The target is a DsrE family protein from Pseudomonadota, and the sequence studied may be only one domain of it. The binder is a nanobody, a single antibody domain that meets its target mainly through three loops, CDR1, CDR2 and CDR3. Both chains are numbered sequentially from their first residue.

Target sequence: MGTAKTLVVLGRHDHTEAMRVAAGLTIFGHAVRLILMGGPVADTPENAVQAESLELADVEPETTVPDQGLPYLDTAALAAALATAEAVISL
Starting nanobody: QVQLQESGGGLVQPGGSLRLSCSASGSSFSPDAMGWYRQALGKQRELVANINSDGRTRYIDSVKGRFTISRDNAKNMVYLQMNSLKPEDTAVYFCNAFNLKIDDDFEYYEYWGQGTQVTVSS

Folding the sequences together gives this model.
């Protein structure tokens, strides 16, 4: 096992898959940030299942969409998150 | 390319047991994590359990204490021992394998098997 890393998962095109992958990546012991972009997360059964997986994995999703009840990242904060990431996965 | 092959599914009565096996093959493939997802008819695919190369495991709450995931790193095999099976466990079970390399070159690969049916019925 290599040194623990900071990973960022961007949910740009498929929020459901981004949530699933982010939760799954935590099995490696890396710090994982999930940043949901492009719009609010739809209230669907699919997303509810993945939200439960994120809770199990202790991943609190972040968002670039204001007023969603999630930690919000403006443009500067997003740029900072990406600059500190050791790997970025865009989904 | 990388191929995953599941086996061990079948029909079993409530309270019974099954053991699923999955092998990963392909040139030089050595997965960092392997695991199982399941999809019941009309439901979404959900994680059941996964295990990394160091033996760290994760289970969803509904299977804890009943299911045990294990792996044989030398053979690139993952197993899911399913005990005390309930009708709610009826689903297609998919093997999953996962490579992540983040040192100098970032590589992310995820692979899926074709699925094996588990049916728990009285």
């Amino acid at each position: 096992m290599g040194t623990a890393k900071t990973l960022v998962v961007l949910g740009r095109h498929d929020h459901t898959e981004a949530m699933r992958v982010a939760a799954g990546l935590t099995i490696f012991g890396h710090a994982v940030r999930l940043i949901l972009m492009g719009g609010p997360v739809a209230d669907t059964p699919e997303n509810a299942v993945q939200a439960e997986s994120l809770e199990l994995a202790d991943v609190e999703p972040e968002t670039t969409v204001p007023d969603q009840g999630l930690p919000y990242l403006d443009t500067a904060a997003l740029a900072a998150a990406l600059a500190t990431a050791e790997a970025v996965i865009s989904l | 390319q990388v191929q995953l092959q599941e086996s061990g599914g079948g029909l079993v009565q409530p309270g019974g047991s099954l053991r699923l096996s999955c092998s990963a093959s392909g040139s030089s493939f050595s997965p960092d994590a392997m695991g199982w997802y399941r999809q019941a008819l009309g439901k979404q695919r959900e994680l059941v359990a996964n295990i990394n190369s160091d033996g760290r495991t994760r289970y969803i709450d509904s299977v804890k204490g009943r299911f045990t995931i294990s792996r044989d790193n030398a053979k690139n095999m993952v197993y899911l021992q399913m005990n005390s099976l309930k009708p709610e466990d009826t689903a297609v079970y998919f093997c999953n394998a996962f490579n992540l390399k983040i040192d100098d070159d970032f590589e992310y690969y995820e692979y899926w098997g074709q699925g094996t049916q588990v049916t728990v019925s009285s």

The chemical problem is one of mixed character. On the target, L25, I27 and F28 form a greasy patch at the end of a helix, and the strand residues L7, V88 and I89 add a second hydrophobic area. Around these lie charged and polar groups: E17 and R20 on the same helix, E46 and E52 on another, and K5 and H30 nearby. A binder must cover the oil without stranding the polar groups.

The starting nanobody divides the work between its loops. CDR1 rests D32 and A33 against F28. CDR2 reaches the helix end with N50, N52, R56 and R58. The long CDR3 lays F98, L100, I102, F106 and Y108 across the hydrophobic surface, while its E110 forms a salt bridge with R20 but also sits near the like-charged E17. Everything reported here, structures and outcomes alike, is a model's computed view of the interface and not a laboratory measurement.

The first round makes the substitution R58->P in CDR2. In the starting design, which is the first baseline, the R58 side chain hydrogen-bonds to the backbone of A23 and to T26, and lies against I27 and L56. As evaluated, this binder is predicted to bind far more weakly than the baseline, which is kept. The model no longer places the interface with confidence, so there are no new contacts to read. A likely reason is that proline has neither the charge nor the hydrogen-bonding groups of arginine.

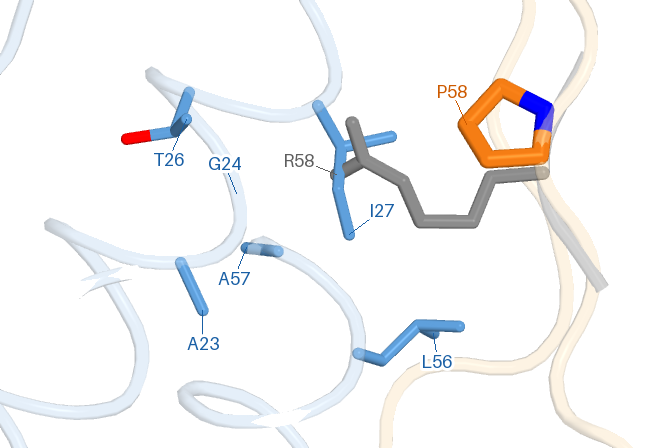
R58->P beside target residues A23, T26, I27 and L56, with the old side chain gray, the new one orange and the target blue. Each close-up shows one of several predicted models, with close polar atoms joined by dashes; the text follows the consensus of the predictions, so the two can differ.

The second round turns to N52, also in CDR2, with N52->P. The N52 side chain hydrogen-bonds to the backbone of I27. What this substitution produces, where the target is concerned, is much weaker predicted binding, and the baseline stands. Again no reliable interface is modelled. Proline cannot replace the side-chain hydrogen bond, and its rigid ring may also disturb the loop.

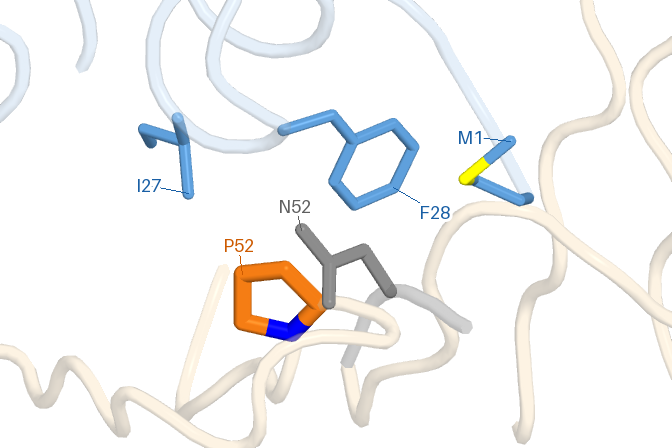
N52->P in CDR2, near target residues M1, I27 and F28.

The third round makes L100->Y in CDR3. L100 sits against L25 and F28 in the greasy patch. Relative to the baseline, the predicted affinity of this binder for the target is raised, and Y100 is carried forward. The tyrosine keeps both hydrophobic contacts and adds a hydrogen bond to H30. Elsewhere, N52 now touches F28 and Y108 hydrogen-bonds to E17, while I102 loses its contact with H30. The gain probably reflects a side chain that is greasy along its ring and polar at its tip, facing a surface of both kinds.

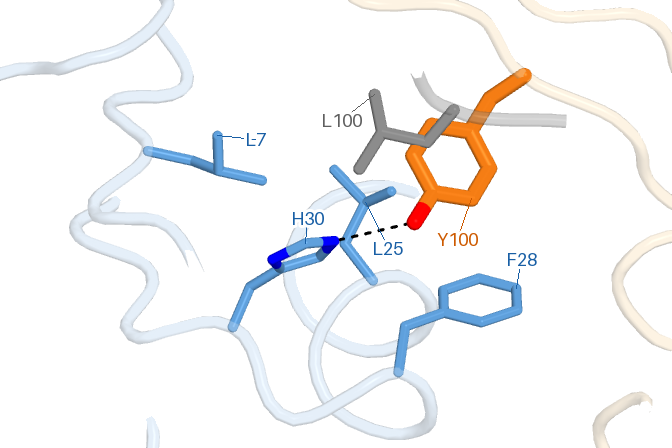
L100->Y in CDR3, near target residues L25, F28 and H30.

The fourth round makes F106->I, further along CDR3, where F106 lies against V21 and I89. The variant's affinity probably stays level with the baseline, which is retained. I106 exchanges V21 for a wider set of neighbors, L7, L25, A87 and V88, and keeps I89. Both side chains are hydrophobic, which may be why the exchange costs nothing, although the extra contacts bring no predicted gain either.

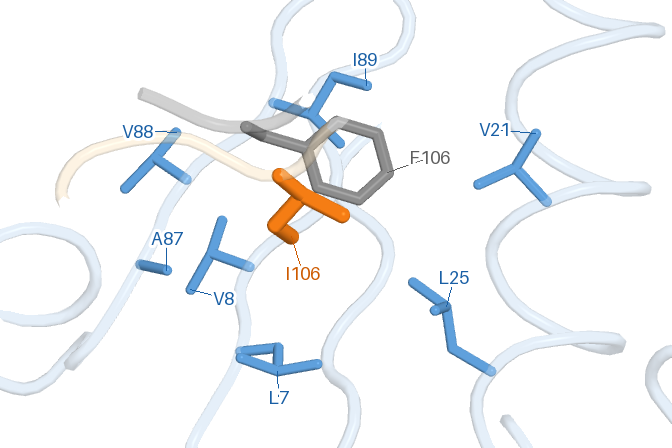
F106->I in CDR3, near target residues L7, V21, L25, V88 and I89.

The fifth round returns to position 52 with N52->T. In the current baseline N52 hydrogen-bonds to the backbone of I27 and touches the side chains of I27 and F28. Once evaluated, this binder is predicted to bind more strongly than the baseline, and T52 is carried forward. The threonine still touches I27 and F28 but gives up the hydrogen bond. R56 gains a hydrogen bond to the backbone of F28 while losing its contact with I27, and Y108 now also touches E17. Perhaps threonine's methyl group suits the two hydrophobic neighbors better than asparagine's wholly polar end, but the contacts alone do not settle it.

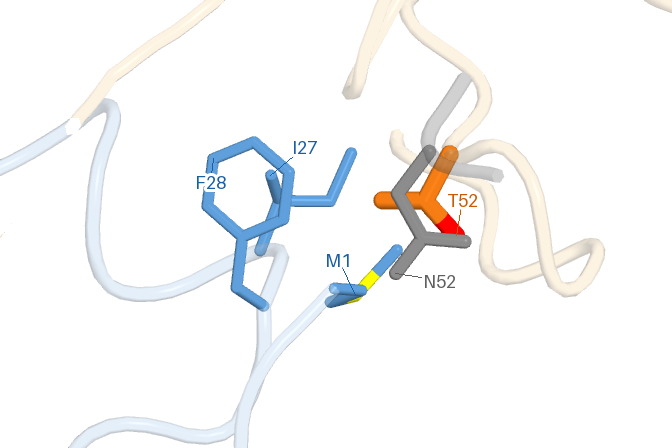
N52->T in CDR2, near target residues I27 and F28.

The sixth round combines four substitutions, F29->S/Y59->S/F106->I/Y109->T. F29 in CDR1 and Y109 in CDR3 have no steady contact with the target, and Y59 in CDR2 only grazes L56. F106 touches V21, L25 and I89. What the combination produces, where the target is concerned, is tighter predicted binding, and all four changes enter the baseline. S29, S59 and T109 leave the direct contacts of their positions unchanged, whereas I106 reaches L7, L25, A87, V88 and I89. F98 regains L25, Y100 and I102 both touch H30, and Y108 no longer rests against E17, though its hydrogen bond there remains. No single change can claim the credit; F106->I alone is level in an earlier background.

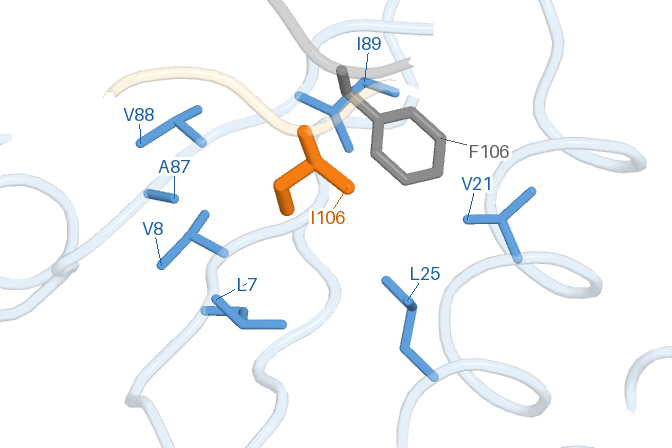
F106->I, one of the four substitutions, near target residues L7, L25, A87, V88 and I89.

The seventh round makes I102->L in CDR3. I102 touches K5, L7 and H30. Relative to the baseline, the predicted affinity of this binder is neither raised nor lowered, and I102 stays. L102 holds K5 and L7 but loses H30, while the backbone of D104 forms a hydrogen bond with the backbone of V88. The two side chains are equally greasy and nearly the same size, which fits the even result.

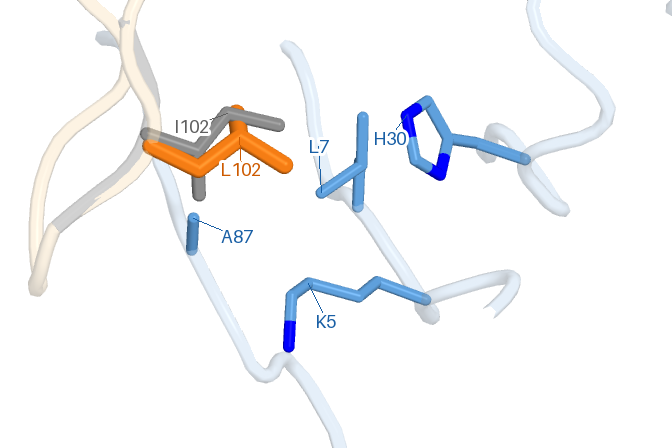
I102->L in CDR3, near target residues K5, L7 and H30.

The eighth round makes D105->K, reversing a charge in CDR3. D105 makes only marginal contact with A87 and V88. The variant's affinity probably stays level with the baseline, which is unchanged. K105 has the same marginal contact, and since neither neighbor carries a side-chain charge, the reversal probably has little to act upon.

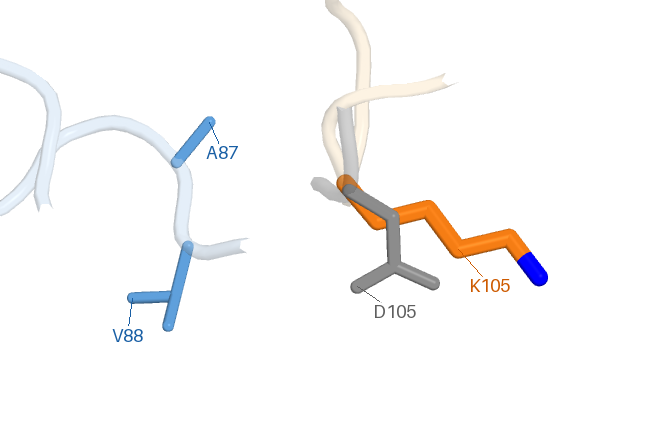
D105->K in CDR3, near target residues A87 and V88.

The ninth round joins R56->I/R58->Y/D103->F/I106->E. In the baseline R56 touches M1 and I27 and hydrogen-bonds to the backbone of F28. R58 hydrogen-bonds to the backbone of A23 and to T26, and lies against T26, I27, L56 and A57. D103 lightly meets E86 and A87, and I106 sits among L7, L25, A87, V88 and I89. Evaluated together, these changes give a binder predicted to bind far more weakly than the baseline, and none is kept. The model offers no dependable interface. Losing two arginines and setting a charged glutamate among hydrophobic residues could each contribute, but the round cannot separate them.

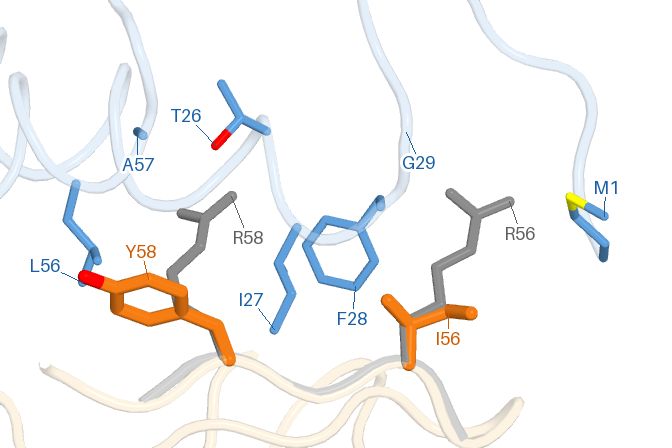
R56->I and R58->Y, laid onto the earlier design's pose, near target residues M1, T26, I27, F28 and L56.

The tenth round makes Y108->F in CDR3, removing a single hydroxyl group. Y108 hydrogen-bonds to E17 and touches V21, I89 and L91. What Y108->F produces, where the target is concerned, is weaker predicted binding, so Y108 remains. F108 keeps V21 and I89 but loses L91 and the hydrogen bond, and E110 no longer sits close to E17. The missing hydroxyl is the likely cause, because it leaves E17 without its polar partner.

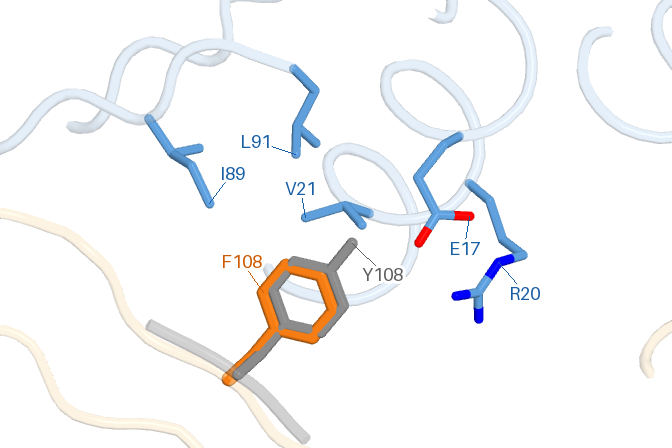
Y108->F in CDR3, near target residues E17, V21, I89 and L91.

The eleventh round makes T57->N in CDR2, where T57 lightly brushes I27. Relative to the baseline, the predicted affinity is neither raised nor lowered, and T57 stays. N57 brushes I27 in the same way. With so slight a contact, the side chain probably matters little.

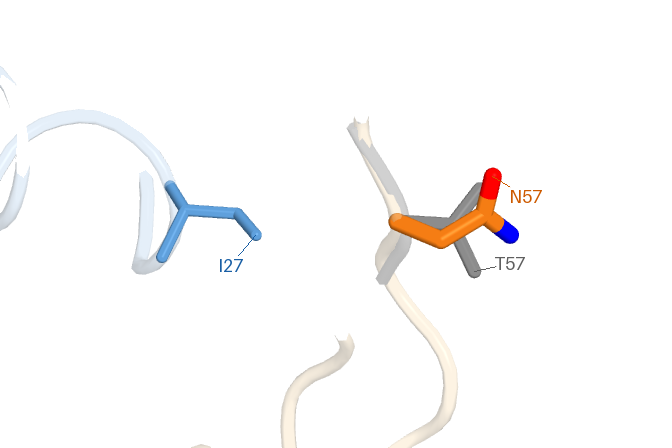
T57->N in CDR2, near target residue I27.

The twelfth round joins R56->F/F98->I/D104->Y/Y108->N. R56 touches M1 and I27 and hydrogen-bonds to the backbone of F28; F98 lies against L25 and F28; D104 lightly meets E86, A87 and V88; and Y108 holds E17, V21, I89 and L91. The variant's affinity probably sinks far below the baseline, which is kept. No trustworthy interface is modelled. Replacing the aromatic Y108 with small, polar asparagine may well hurt, but the blame cannot be divided among the four.

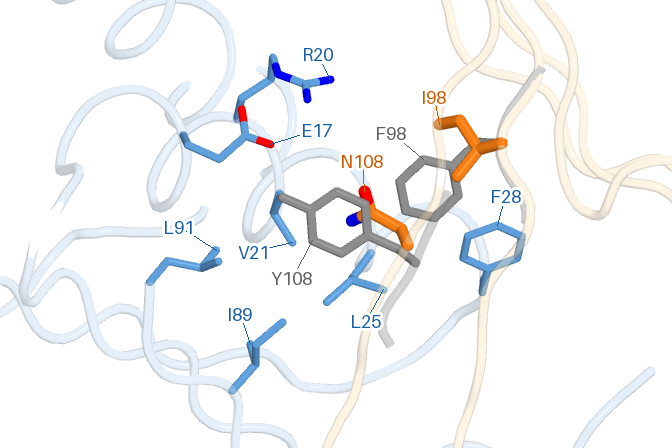
F98->I and Y108->N, laid onto the earlier design's pose, near target residues E17, V21, L25, F28 and I89.

The thirteenth round makes D54->G in CDR2, where D54 has a slight contact with M1. As evaluated, this binder is predicted to bind as strongly as the baseline, and D54 is retained. G54 has no steady contact, and R56 loses its hydrogen bond to the backbone of F28. That the prediction holds level suggests that neither contact is decisive by itself.

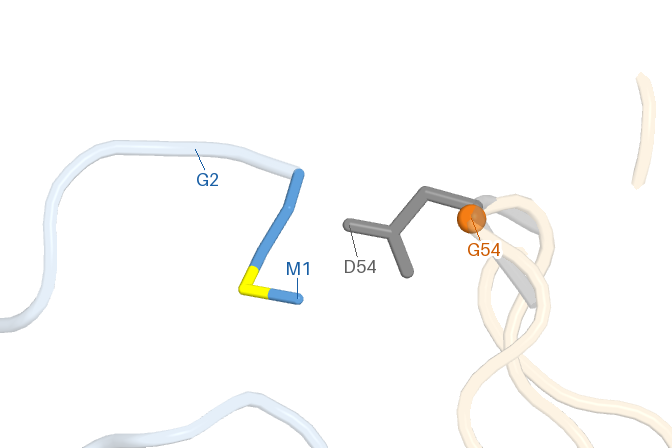
D54->G in CDR2, near target residue M1.

The fourteenth round joins T52->N/R56->K/Y100->L/I106->F. T52 touches I27 and F28; R56 holds M1, I27 and the backbone of F28; Y100 touches L25, F28 and H30 and hydrogen-bonds to H30; and I106 fills the space among L7, L25, A87, V88 and I89. What the combination produces, where the target is concerned, is much weaker predicted binding, and the baseline stands. N52 recovers a hydrogen bond to the backbone of I27, but K56 only skims I27, L100 keeps F28 alone, and F106 keeps A87 and I89. Y108 also loses E17. New contacts from Y37 to R20 and a salt bridge from D103 to K5 do not compensate. The broad loss of contact fits the result, without showing which change matters most.

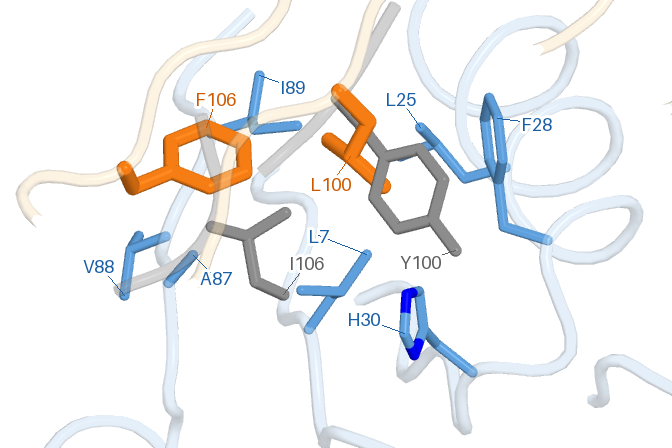
Y100->L and I106->F, with the old binder laid onto the new pose, near target residues L7, L25, F28, H30 and I89.

The fifteenth round isolates position 100 with Y100->M. Y100 touches L25, F28 and H30 and hydrogen-bonds to H30. Relative to the baseline, the predicted affinity of this binder is greatly lowered, and Y100 stays. M100 still covers L25 and F28 but has no contact with H30. Methionine is greasy enough for the patch, yet it probably cannot supply the polar link that tyrosine gives.

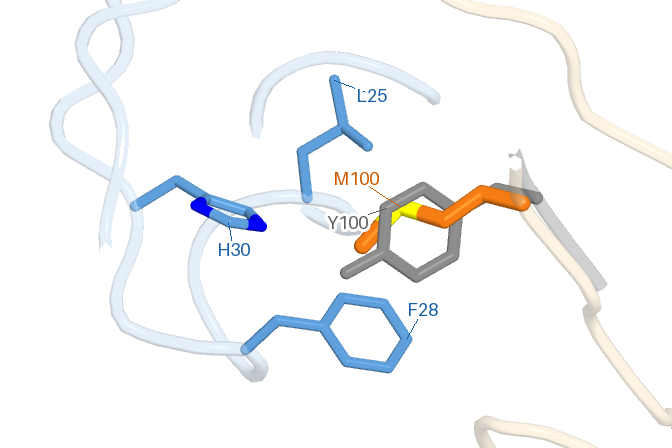
Y100->M in CDR3, near target residues L25, F28 and H30.

The sixteenth round makes D32->V in CDR1, where D32 rests against F28. The variant's affinity probably sinks far below the baseline, and D32 is kept. V32 still touches F28, and the only listed loss is I102's contact with H30. The contacts do not explain so large a drop; the substitution removes a negative charge, but its role is not visible here.

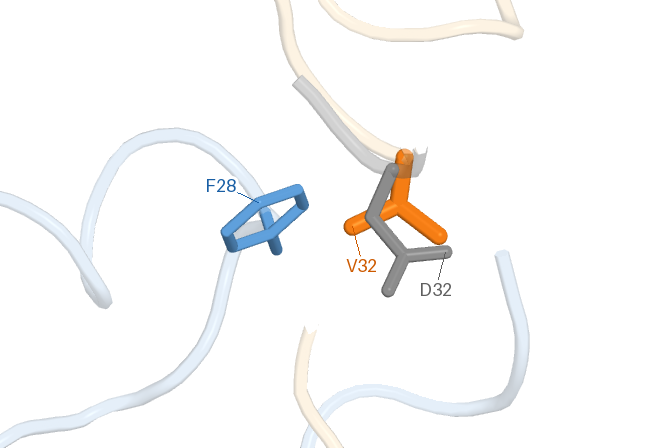
D32->V in CDR1, near target residue F28.

The seventeenth round makes Y100->F, which keeps the aromatic ring and removes the hydroxyl. The contacts at stake are again L25, F28 and H30, with the hydrogen bond to H30. As evaluated, this binder is predicted to bind far more weakly than the baseline, which remains. F100 touches L25 and F28 but not H30, and F98 loses L25. The ring alone is evidently not enough in the model, and the lost hydrogen bond is the likeliest reason.

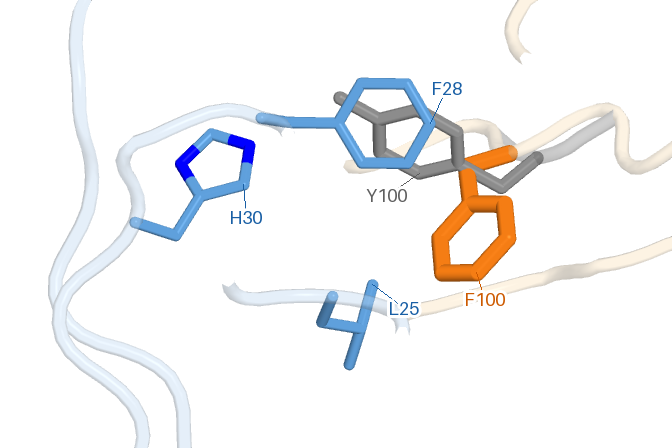
Y100->F in CDR3, near target residues L25, F28 and H30.

The eighteenth round joins T52->N/R56->I/Y100->F/Y108->R. T52 touches I27 and F28, R56 holds M1, I27 and the backbone of F28, Y100 serves L25, F28 and H30, and Y108 serves E17, V21, I89 and L91. What these changes produce, where the target is concerned, is much weaker predicted binding, and none is adopted. No dependable interface is modelled. Y100->F is already costly alone, so it probably contributes here; the other shares are unknown.

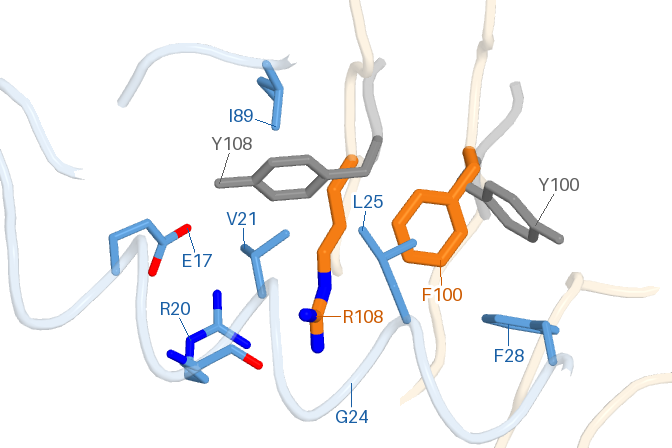
Y100->F and Y108->R, laid onto the earlier design's pose, near target residues E17, R20, V21, L25 and F28.

The best design is therefore the baseline set in the sixth round. It differs from the start by L100->Y, N52->T and the group F29->S/Y59->S/F106->I/Y109->T, and its predicted binding is far stronger than that of the starting nanobody.

Final design: QVQLQESGGGLVQPGGSLRLSCSASGSSSSPDAMGWYRQALGKQRELVANITSDGRTRSIDSVKGRFTISRDNAKNMVYLQMNSLKPEDTAVYFCNAFNYKIDDDIEYTEYWGQGTQVTVSS

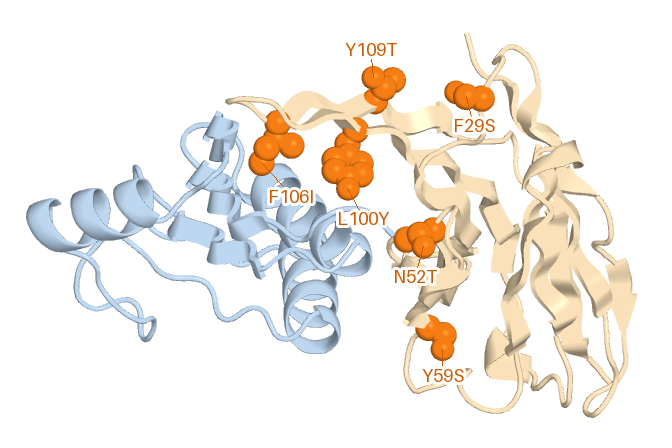
The whole final complex, with the target in pale blue, the binder in pale orange and the side chains that differ from the start as orange spheres.

Taken together, the predictions favor a binder that is greasy where it meets the patch and polar at chosen points along its edge. Position 100 teaches this most clearly: it wants tyrosine, whose ring covers L25 and F28 while its hydroxyl group allows a hydrogen bond to H30. Phenylalanine and methionine keep the first part, lose the second, and fare far worse. Position 108 follows the same logic more mildly, with tyrosine favored for its hydrophobic contacts and its hydrogen bond to E17.

In CDR2, position 52 favors small threonine beside I27 and F28, and proline is best avoided there and at position 58. R58 appears valuable for its hydrogen bonds to T26 and the backbone of A23. R56 is less certain, since it is replaced only in combinations, all of which fail in the model. Positions 102 and 106 suit hydrophobic side chains: isoleucine and leucine are level at 102, as are phenylalanine and isoleucine at 106 when tested alone. A charge at 106 looks unwise, though it is tried only in company. D32 is worth keeping even though its contacts do not say why. Positions 54, 57 and 105, at the margin, tolerate the single changes tried and offer room for adjustments made for other reasons.